Designing a minibinder against an ArsR family regulator

The target, an ArsR family transcriptional regulator from Actinomycetes: MVTFVPEPRAQYGVPAPPFGRTALTSDRAERLSEVLKALAHPIRLQLVSLVANSPDGEACVCTISAGFAVSGPTISHHLRKLREAGVLVCERRGTWIYYRAVPGVLEPLISALTASASV

The starting design, a helical minibinder of 91 residues: SPEERAREFREEYGDIARRIEVILDKGALEEDLFLEIPRENSEEFAARLAERLSPEQRQRVIEYVREFAELQEDGERARVFREFIRLLEGR

Predicted structure:
Amino acid sequence: MVTFVPEPRAQYGVPAPPFGRTALTSDRAERLSEVLKALAHPIRLQLVSLVANSPDGEACVCTISAGFAVSGPTISHHLRKLREAGVLVCERRGTWIYYRAVPGVLEPLISALTASASV
Amino acid sequence: SPEERAREFREEYGDIARRIEVILDKGALEEDLFLEIPRENSEEFAARLAERLSPEQRQRVIEYVREFAELQEDGERARVFREFIRLLEGR
């Protein structure tokens, strides 16, 4: 685990709180590990990027499938892995399923692993 | 409740069965359609699907679902797809 020590913002007349460390709990680390495993595939990274950058932040499975050279079953399989890990959510609207990227799924990891910059 | 689950089944799978031809043409059939069906409902789902499919469309669904089975790392999930194929072929 990479540690960082954020510099507290001082308030007028109030001492800065003691320097603290925001380490991942074992439960959070386990959940983030599943997210990272789900993202550790080139096609799955591309799928998340496609969905997240789609109009209104969502994409129909038909549009998603058209953007890749692999079979429809393969795309469906990767989308399910991303959904089970909580990276994407989906909603059926009539005939089609729409996928959306879950905002901020990596933010706890980024916060835990990056050093705070002091200005 | 049993009544609520029966209603949800009819609403969800009736719609998909009616639209399967469009989904097949777009190559967009989803694994979750099959994995989320309670096993006691698989025969009725296969029957509903067979009512709407030509023999050629039925074969296309079977080929699509066979690829789902091959993709599974989990043997229980693979068996769900293979059982569905068996049910559809038996009609």

On the target, the site includes a helical face carrying P73, S76, H77 and the basic R80, K81 and R83. Nearby, a strand and loop region presents R92, T95, W96, I97 and Y99, with V61 and C62 on a neighboring helix. The binder's first helix lies against T95 and W96, and its following loop and other helices cover the rest. All structures and outcomes here are computed, and none has been tested experimentally.

Mutations always refer to the binder. Each candidate is built on and compared with the current lead, initially the starting design.

The first candidate carries R19L and L29A. R19, in the first helix, hydrogen bonds to and rests against target T95, while loop residue L29 grazes target S76. It is predicted to bind worse and is dropped. No reliable binding arrangement emerges, though leucine's inability to form a side-chain hydrogen bond may contribute.

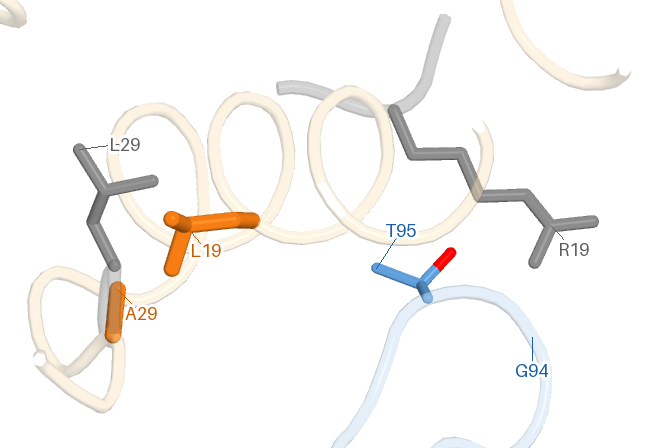
R19L and L29A near target G94 and T95, with old side chains gray, new ones orange and target residues blue. Throughout, dashed lines are the polar contacts of just the one model drawn; the text counts only contacts that most of the models share.

Next, R19S changes the same T95 partner, and F68Y alters a third-helix ring lying on target P73 and S76. The calculation disfavors the pair. Its placement is uncertain; serine may be too short to reach T95, or the added tyrosine hydroxyl may fit poorly.

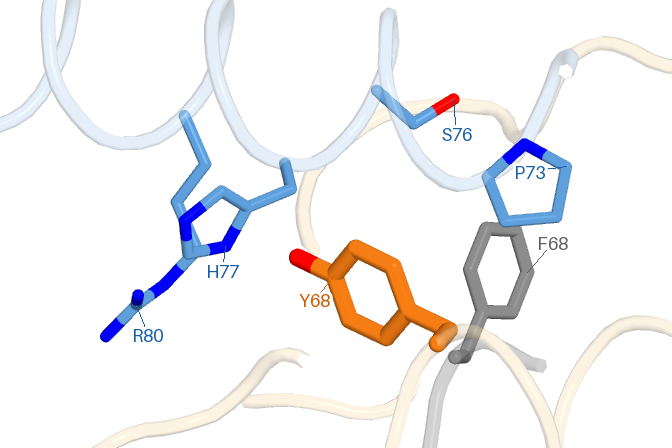
F68Y with target P73, S76, H77 and R80.

L29M replaces the residue brushing target S76, and D32E lengthens a second-helix acid that leans on target R80 and forms a salt bridge with R83. Predicted binding is worse, so neither is kept. The charge is preserved, and without a dependable complex the cause is unclear.

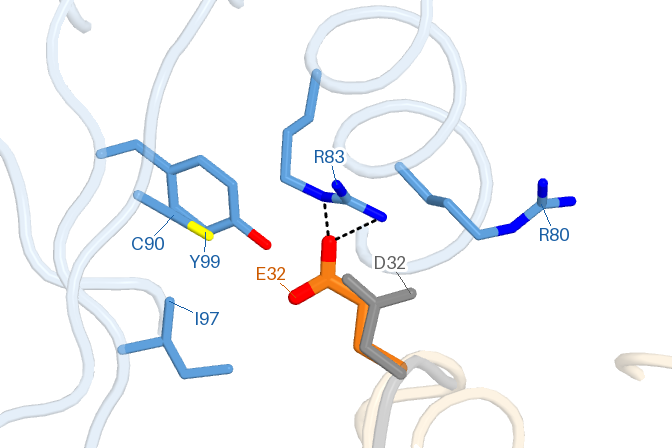
D32E with target R80, R83, C90, I97 and Y99.

A28I and L71Y enlarge two contact residues: A28 in the loop against target W96, and L71 in the third helix against target P73 and H77. This candidate is strongly disfavored. The model cannot place it with confidence, and crowding at either position is plausible.

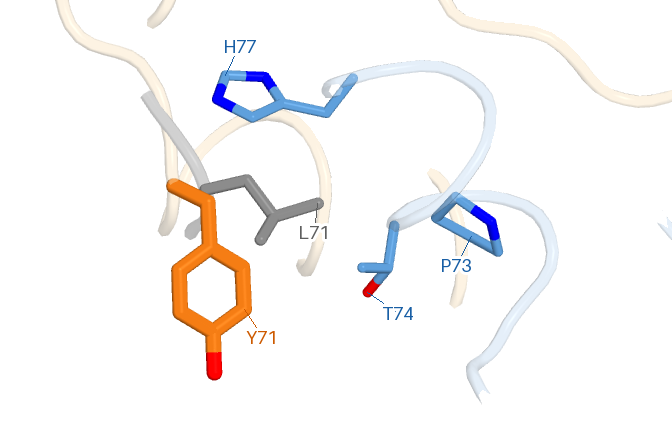
L71Y with target P73, T74 and H77.

E30D comes with L35F. Loop residue E30 touches target V61 and I97 and hydrogen bonds to S76 and Y99, while L35 lies against target R80. The pair is predicted to bind worse and is set aside. With no settled structure, the shorter acid and the bulkier ring cannot be judged separately.

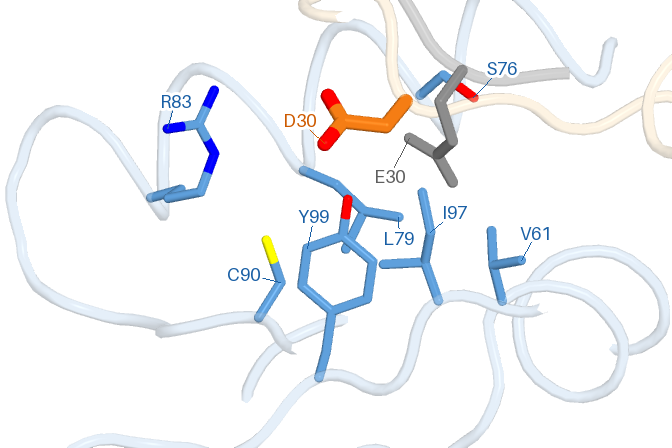
E30D with target V61, S76, L79, R83, C90, I97 and Y99.

R19S returns with D32Y, changing the partners of target T95 and of target R80 and R83. The calculation prefers the current lead. The new contacts are unresolved, but an uncharged tyrosine cannot keep the salt bridge to R83, a possible cost.

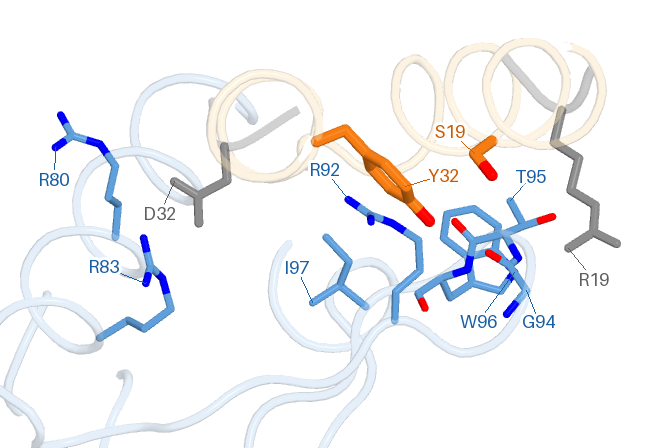
D32Y and R19S with target R80, R83, R92, G94, T95, W96 and I97.

Another candidate combines D15L, I16F, A28M and E73G. D15 and I16, in the first helix, have no stable target contacts; A28 meets target W96, and loop residue E73 pairs with target K81. It is predicted to bind much worse and is discarded. No trustworthy complex results, leaving the bulk at 28 and the lost charge at 73 as suspects.

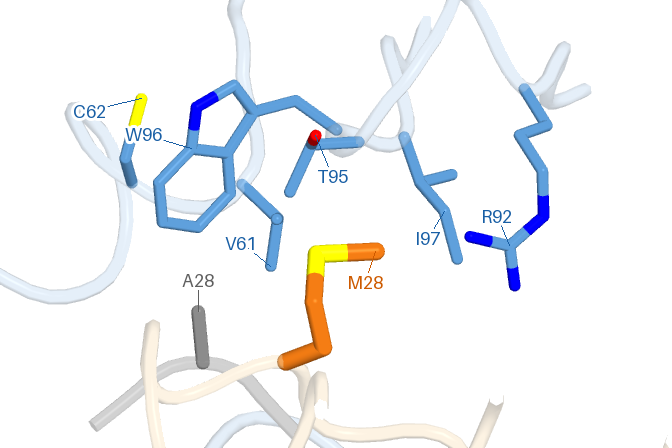
A28M with target V61, C62, R92, T95, W96 and I97.

I23L reshapes a first-helix side chain resting on target T95 and W96, while E30D shortens the acid bonded to target S76 and Y99. This pair is favored and becomes the current lead. L23 keeps both contacts, and binder V22 now reaches T95. D30 gives up the hydrogen bonds and the V61 contact, stays against I97 and forms a salt bridge with target R92. Snugger packing or the new charge pair could explain the gain. Since E30D was disfavored alongside L35F, its companion evidently matters.

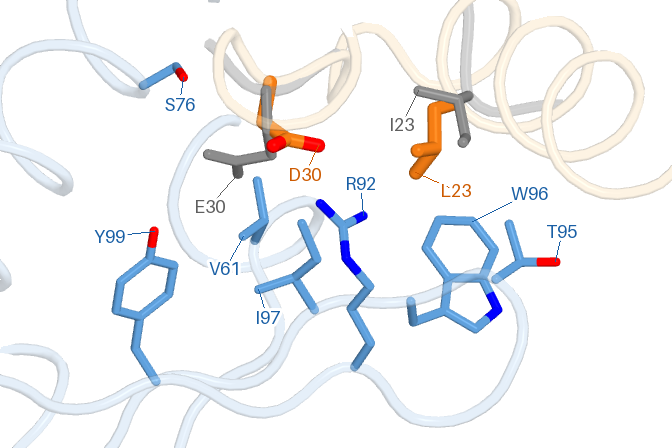
E30D and I23L with target V61, S76, R92, T95, W96, I97 and Y99.

K26L and Y64W change a first-helix lysine lying on target W96 and a third-helix tyrosine covering target G72 and P73. The calculation strongly disfavors them, and the lead stands. No clear binding mode appears; the larger indole may not fit so close to the target's backbone.

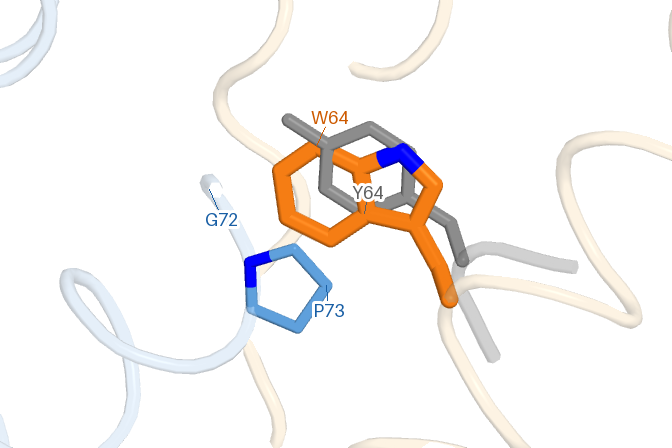
Y64W with target G72 and P73.

E31G, E36F, E73D and R77Q follow together. E31, in the second helix, hydrogen bonds to target H77, pairs with R80 and uses its backbone to bond with S76. E36 has no regular partner, E73 pairs with target K81, and fourth-helix R77 pairs with target E84 while sitting near the like-charged R80. The set is predicted to bind worse and is not kept. G31 retains only the backbone bond, D73 still reaches K81, and F36 and Q77 merely skim target I97 and R80, respectively. Binder D30 trades R92 for Y99, and Y64 and F68 add contacts. These gains probably fail to repay the lost polar interactions, particularly those of E31.

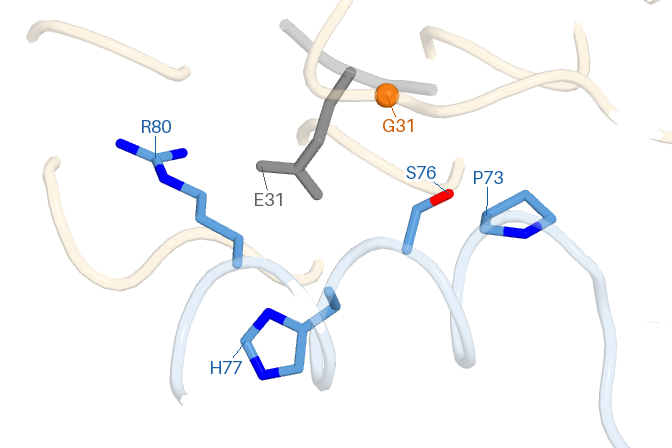
E31G with target P73, S76, H77 and R80.

E67L and F68L alter third-helix neighbors that both rest on target P73, with E67 also hydrogen bonding to target S71. Predicted binding is much worse, and both are dropped. The complex is poorly defined, but two leucines supply neither that hydrogen bond nor an aromatic face for the proline.

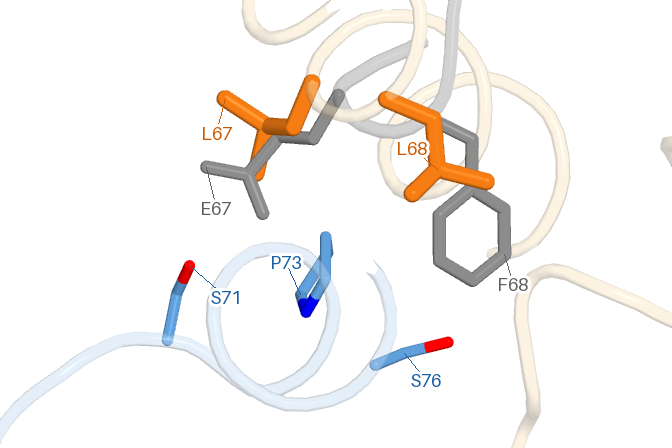
E67L and F68L with target S71, P73 and S76.

L71G removes the side chain against target P73 and H77, and E73R reverses the charge facing target K81. The lead is favored by a wide margin. Although the candidate has no reliable placement, lost packing, a loosened helix and charge repulsion are all reasonable explanations.

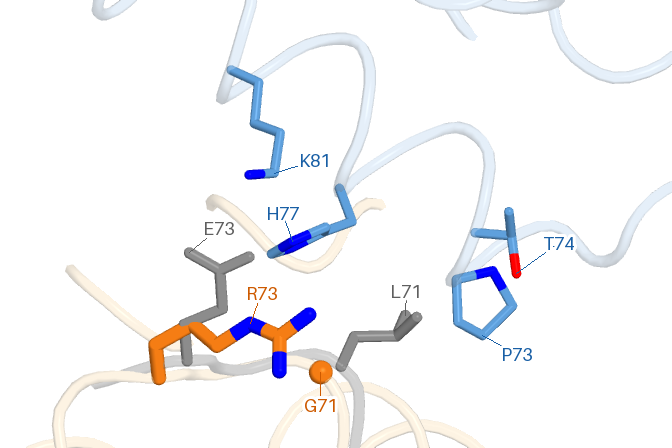
L71G and E73R with target P73, T74, H77 and K81.

R19N is tried with I20V. In the current lead, R19 rests on target T95 close to the like-charged R92, and I20 makes no lasting target contact. The pair is predicted to bind much better and takes over as the lead. N19 both touches and hydrogen bonds to T95, while V20 stays out of contact. Binder E12 gains a salt bridge with R92 and K26 reaches target C62, though V22 leaves T95. Relief of repulsion may help, but leucine and serine also removed that charge in disfavored candidates, so asparagine's size and hydrogen bonding may matter too. I20V could also contribute.

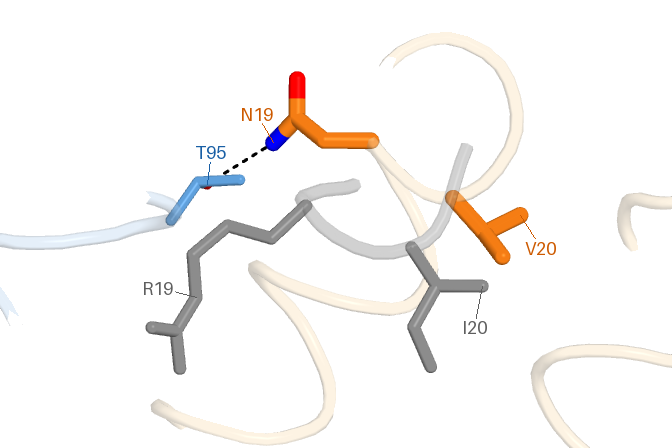
R19N and I20V with target T95.

E12R reverses the first-helix acid paired with target R92, and R48F changes a second-helix residue with no stable target contact. The calculation finds little difference, so the lead stays. R12 sits near R92 with the same charge, F48 remains out of contact, and binder E67 loses a hydrogen bond to target T74. The salt bridge at 12 therefore appears dispensable.

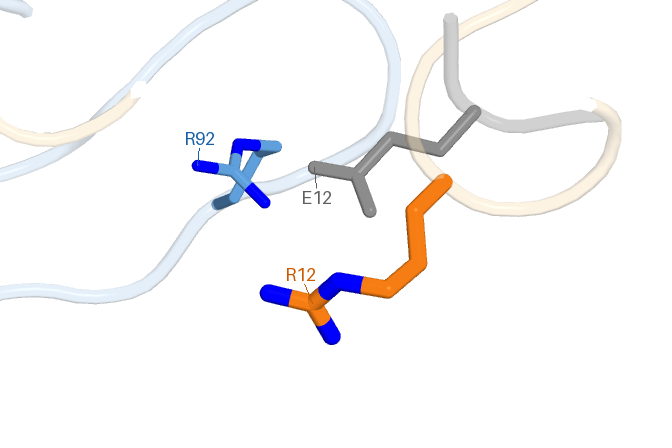
E12R with target R92.

L29R, D32E, E67D and R77I come next. L29 grazes target S76, D32 pairs with target R80 and R83, E67 hydrogen bonds to target S71 and T74, and R77 pairs with target E84. The combination is strongly disfavored and left behind. Its contacts cannot be read with confidence; a new positive charge near this basic face, or a shortened reach at 67, might be responsible.

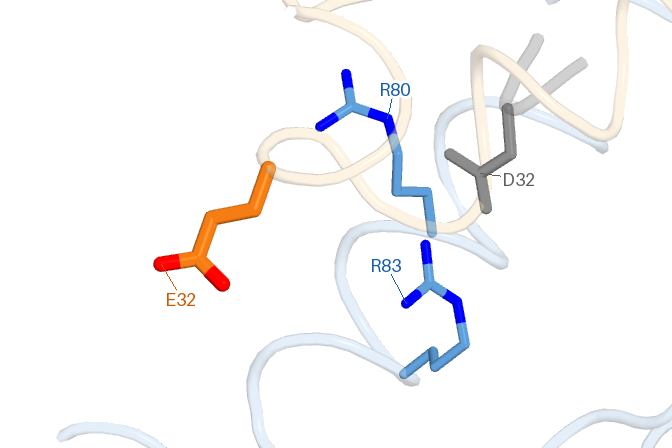
D32E with target R80 and R83.

E12R again replaces the partner of target R92, now with P2A, P38L and Q57A, in the first, second and third helices at positions lacking steady target contacts. This candidate is predicted to bind better, and all four mutations enter the lead. R12 hydrogen bonds to R92 through the backbone, and the other three remain out of contact. Binder D15 now pairs with R92 and hydrogen bonds to target T95, while D30 loses its salt bridge to R92 and D32 its bridge to R80. Replacing prolines may steady the helices, and D15 may compensate for the lost acid at 12, but no single mutation can be credited.

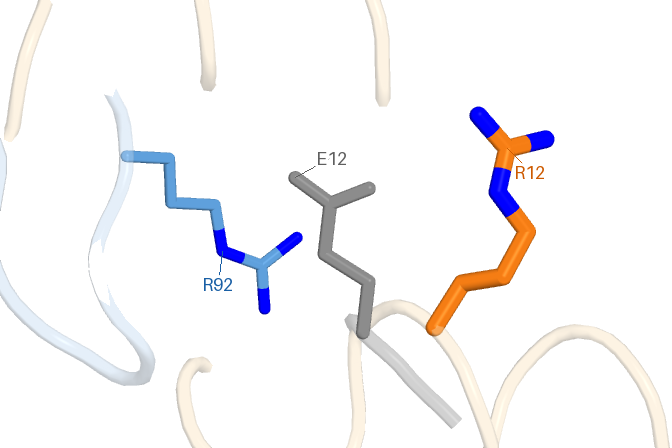
E12R with target R92.

D32E lengthens the acid paired with target R83, and R77H replaces the arginine lying against target R80. Predicted binding is essentially unchanged, and the lead is retained. E32 keeps the salt bridge but approaches the like-charged target E84; H77 of the binder only brushes R80, to which binder Q72 gains a hydrogen bond. Glutamate seems tolerable here, which points toward its companions in the earlier D32E candidates, both of which also changed L29.

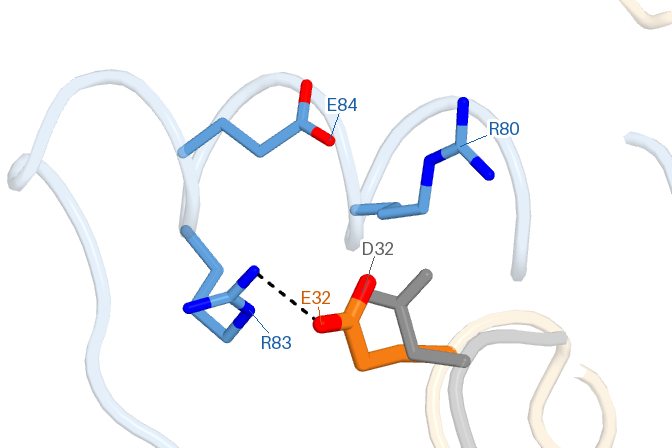
D32E with target R80, R83 and E84.

A28L, L33Y, E73D and R91A are applied together. A28 nestles against target V61, C62 and W96, second-helix L33 touches target R92 and I97, E73 pairs with target R80 and K81, and R91 has no regular partner. The set is predicted to bind much worse and is dropped. L28 keeps the same neighbors, but Y33 loses I97 and D73 loses R80. Binder R12 and D15 also part from R92, despite new backbone hydrogen bonds from D25 and K26 elsewhere. The larger side chains may shift the first helix, which would fit the poor predictions for every enlargement at 28.

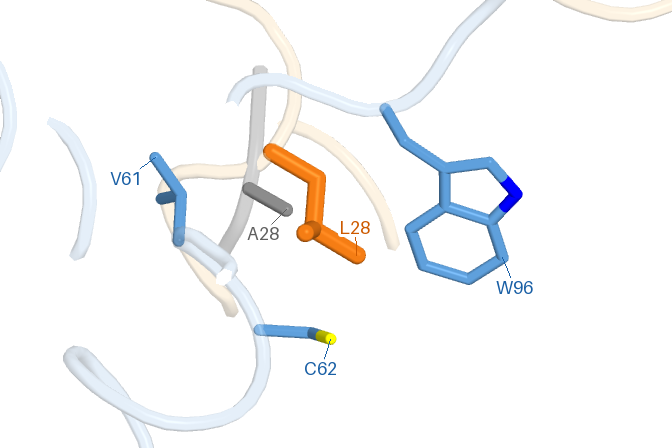
A28L with target V61, C62 and W96.

The best design overall carries P2A, E12R, R19N, I20V, I23L, E30D, P38L and Q57A. It is predicted to bind much better than the starting design, with a confidently modeled interface.

Its sequence: SAEERAREFRERYGDIARNVEVLLDKGALDEDLFLEILRENSEEFAARLAERLSPEARQRVIEYVREFAELQEDGERARVFREFIRLLEGR

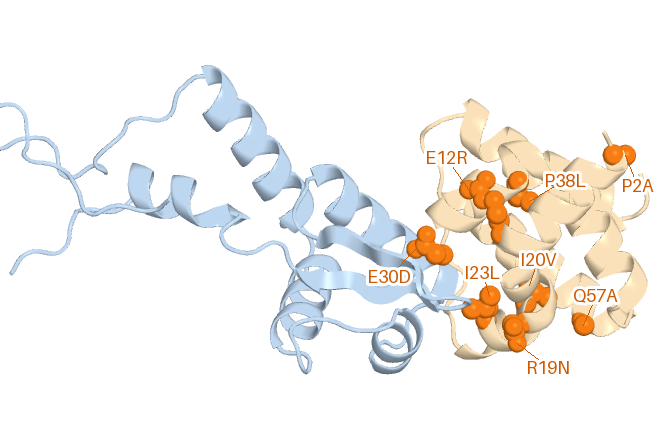
The whole final complex, with the target pale blue, the binder pale orange and side chains that differ from the start as orange spheres.

Because mutations were always tested in groups, the preferences at single positions are inferences. Around target R92, T95 and W96, the predictions favor an acid at binder position 15, a neutral asparagine at 19, and nonpolar packing from I16, V22, L23, L33 and the stalk of K26. They favor a small residue at 28, with D30 nearby meeting target I97 and Y99. Target P73 is best covered by binder Y64, F68 and L71, with E67 hydrogen bonding to target S71. The basic face of target R80, K81 and R83 suits acids at binder positions 31, 32 and 73, where 32 appears to accept either length. The predictions argue against adding bulk at 28 or 64, replacing L29 or L71, or removing those acids, and above all against stripping packing and reversing a charge together on this basic face.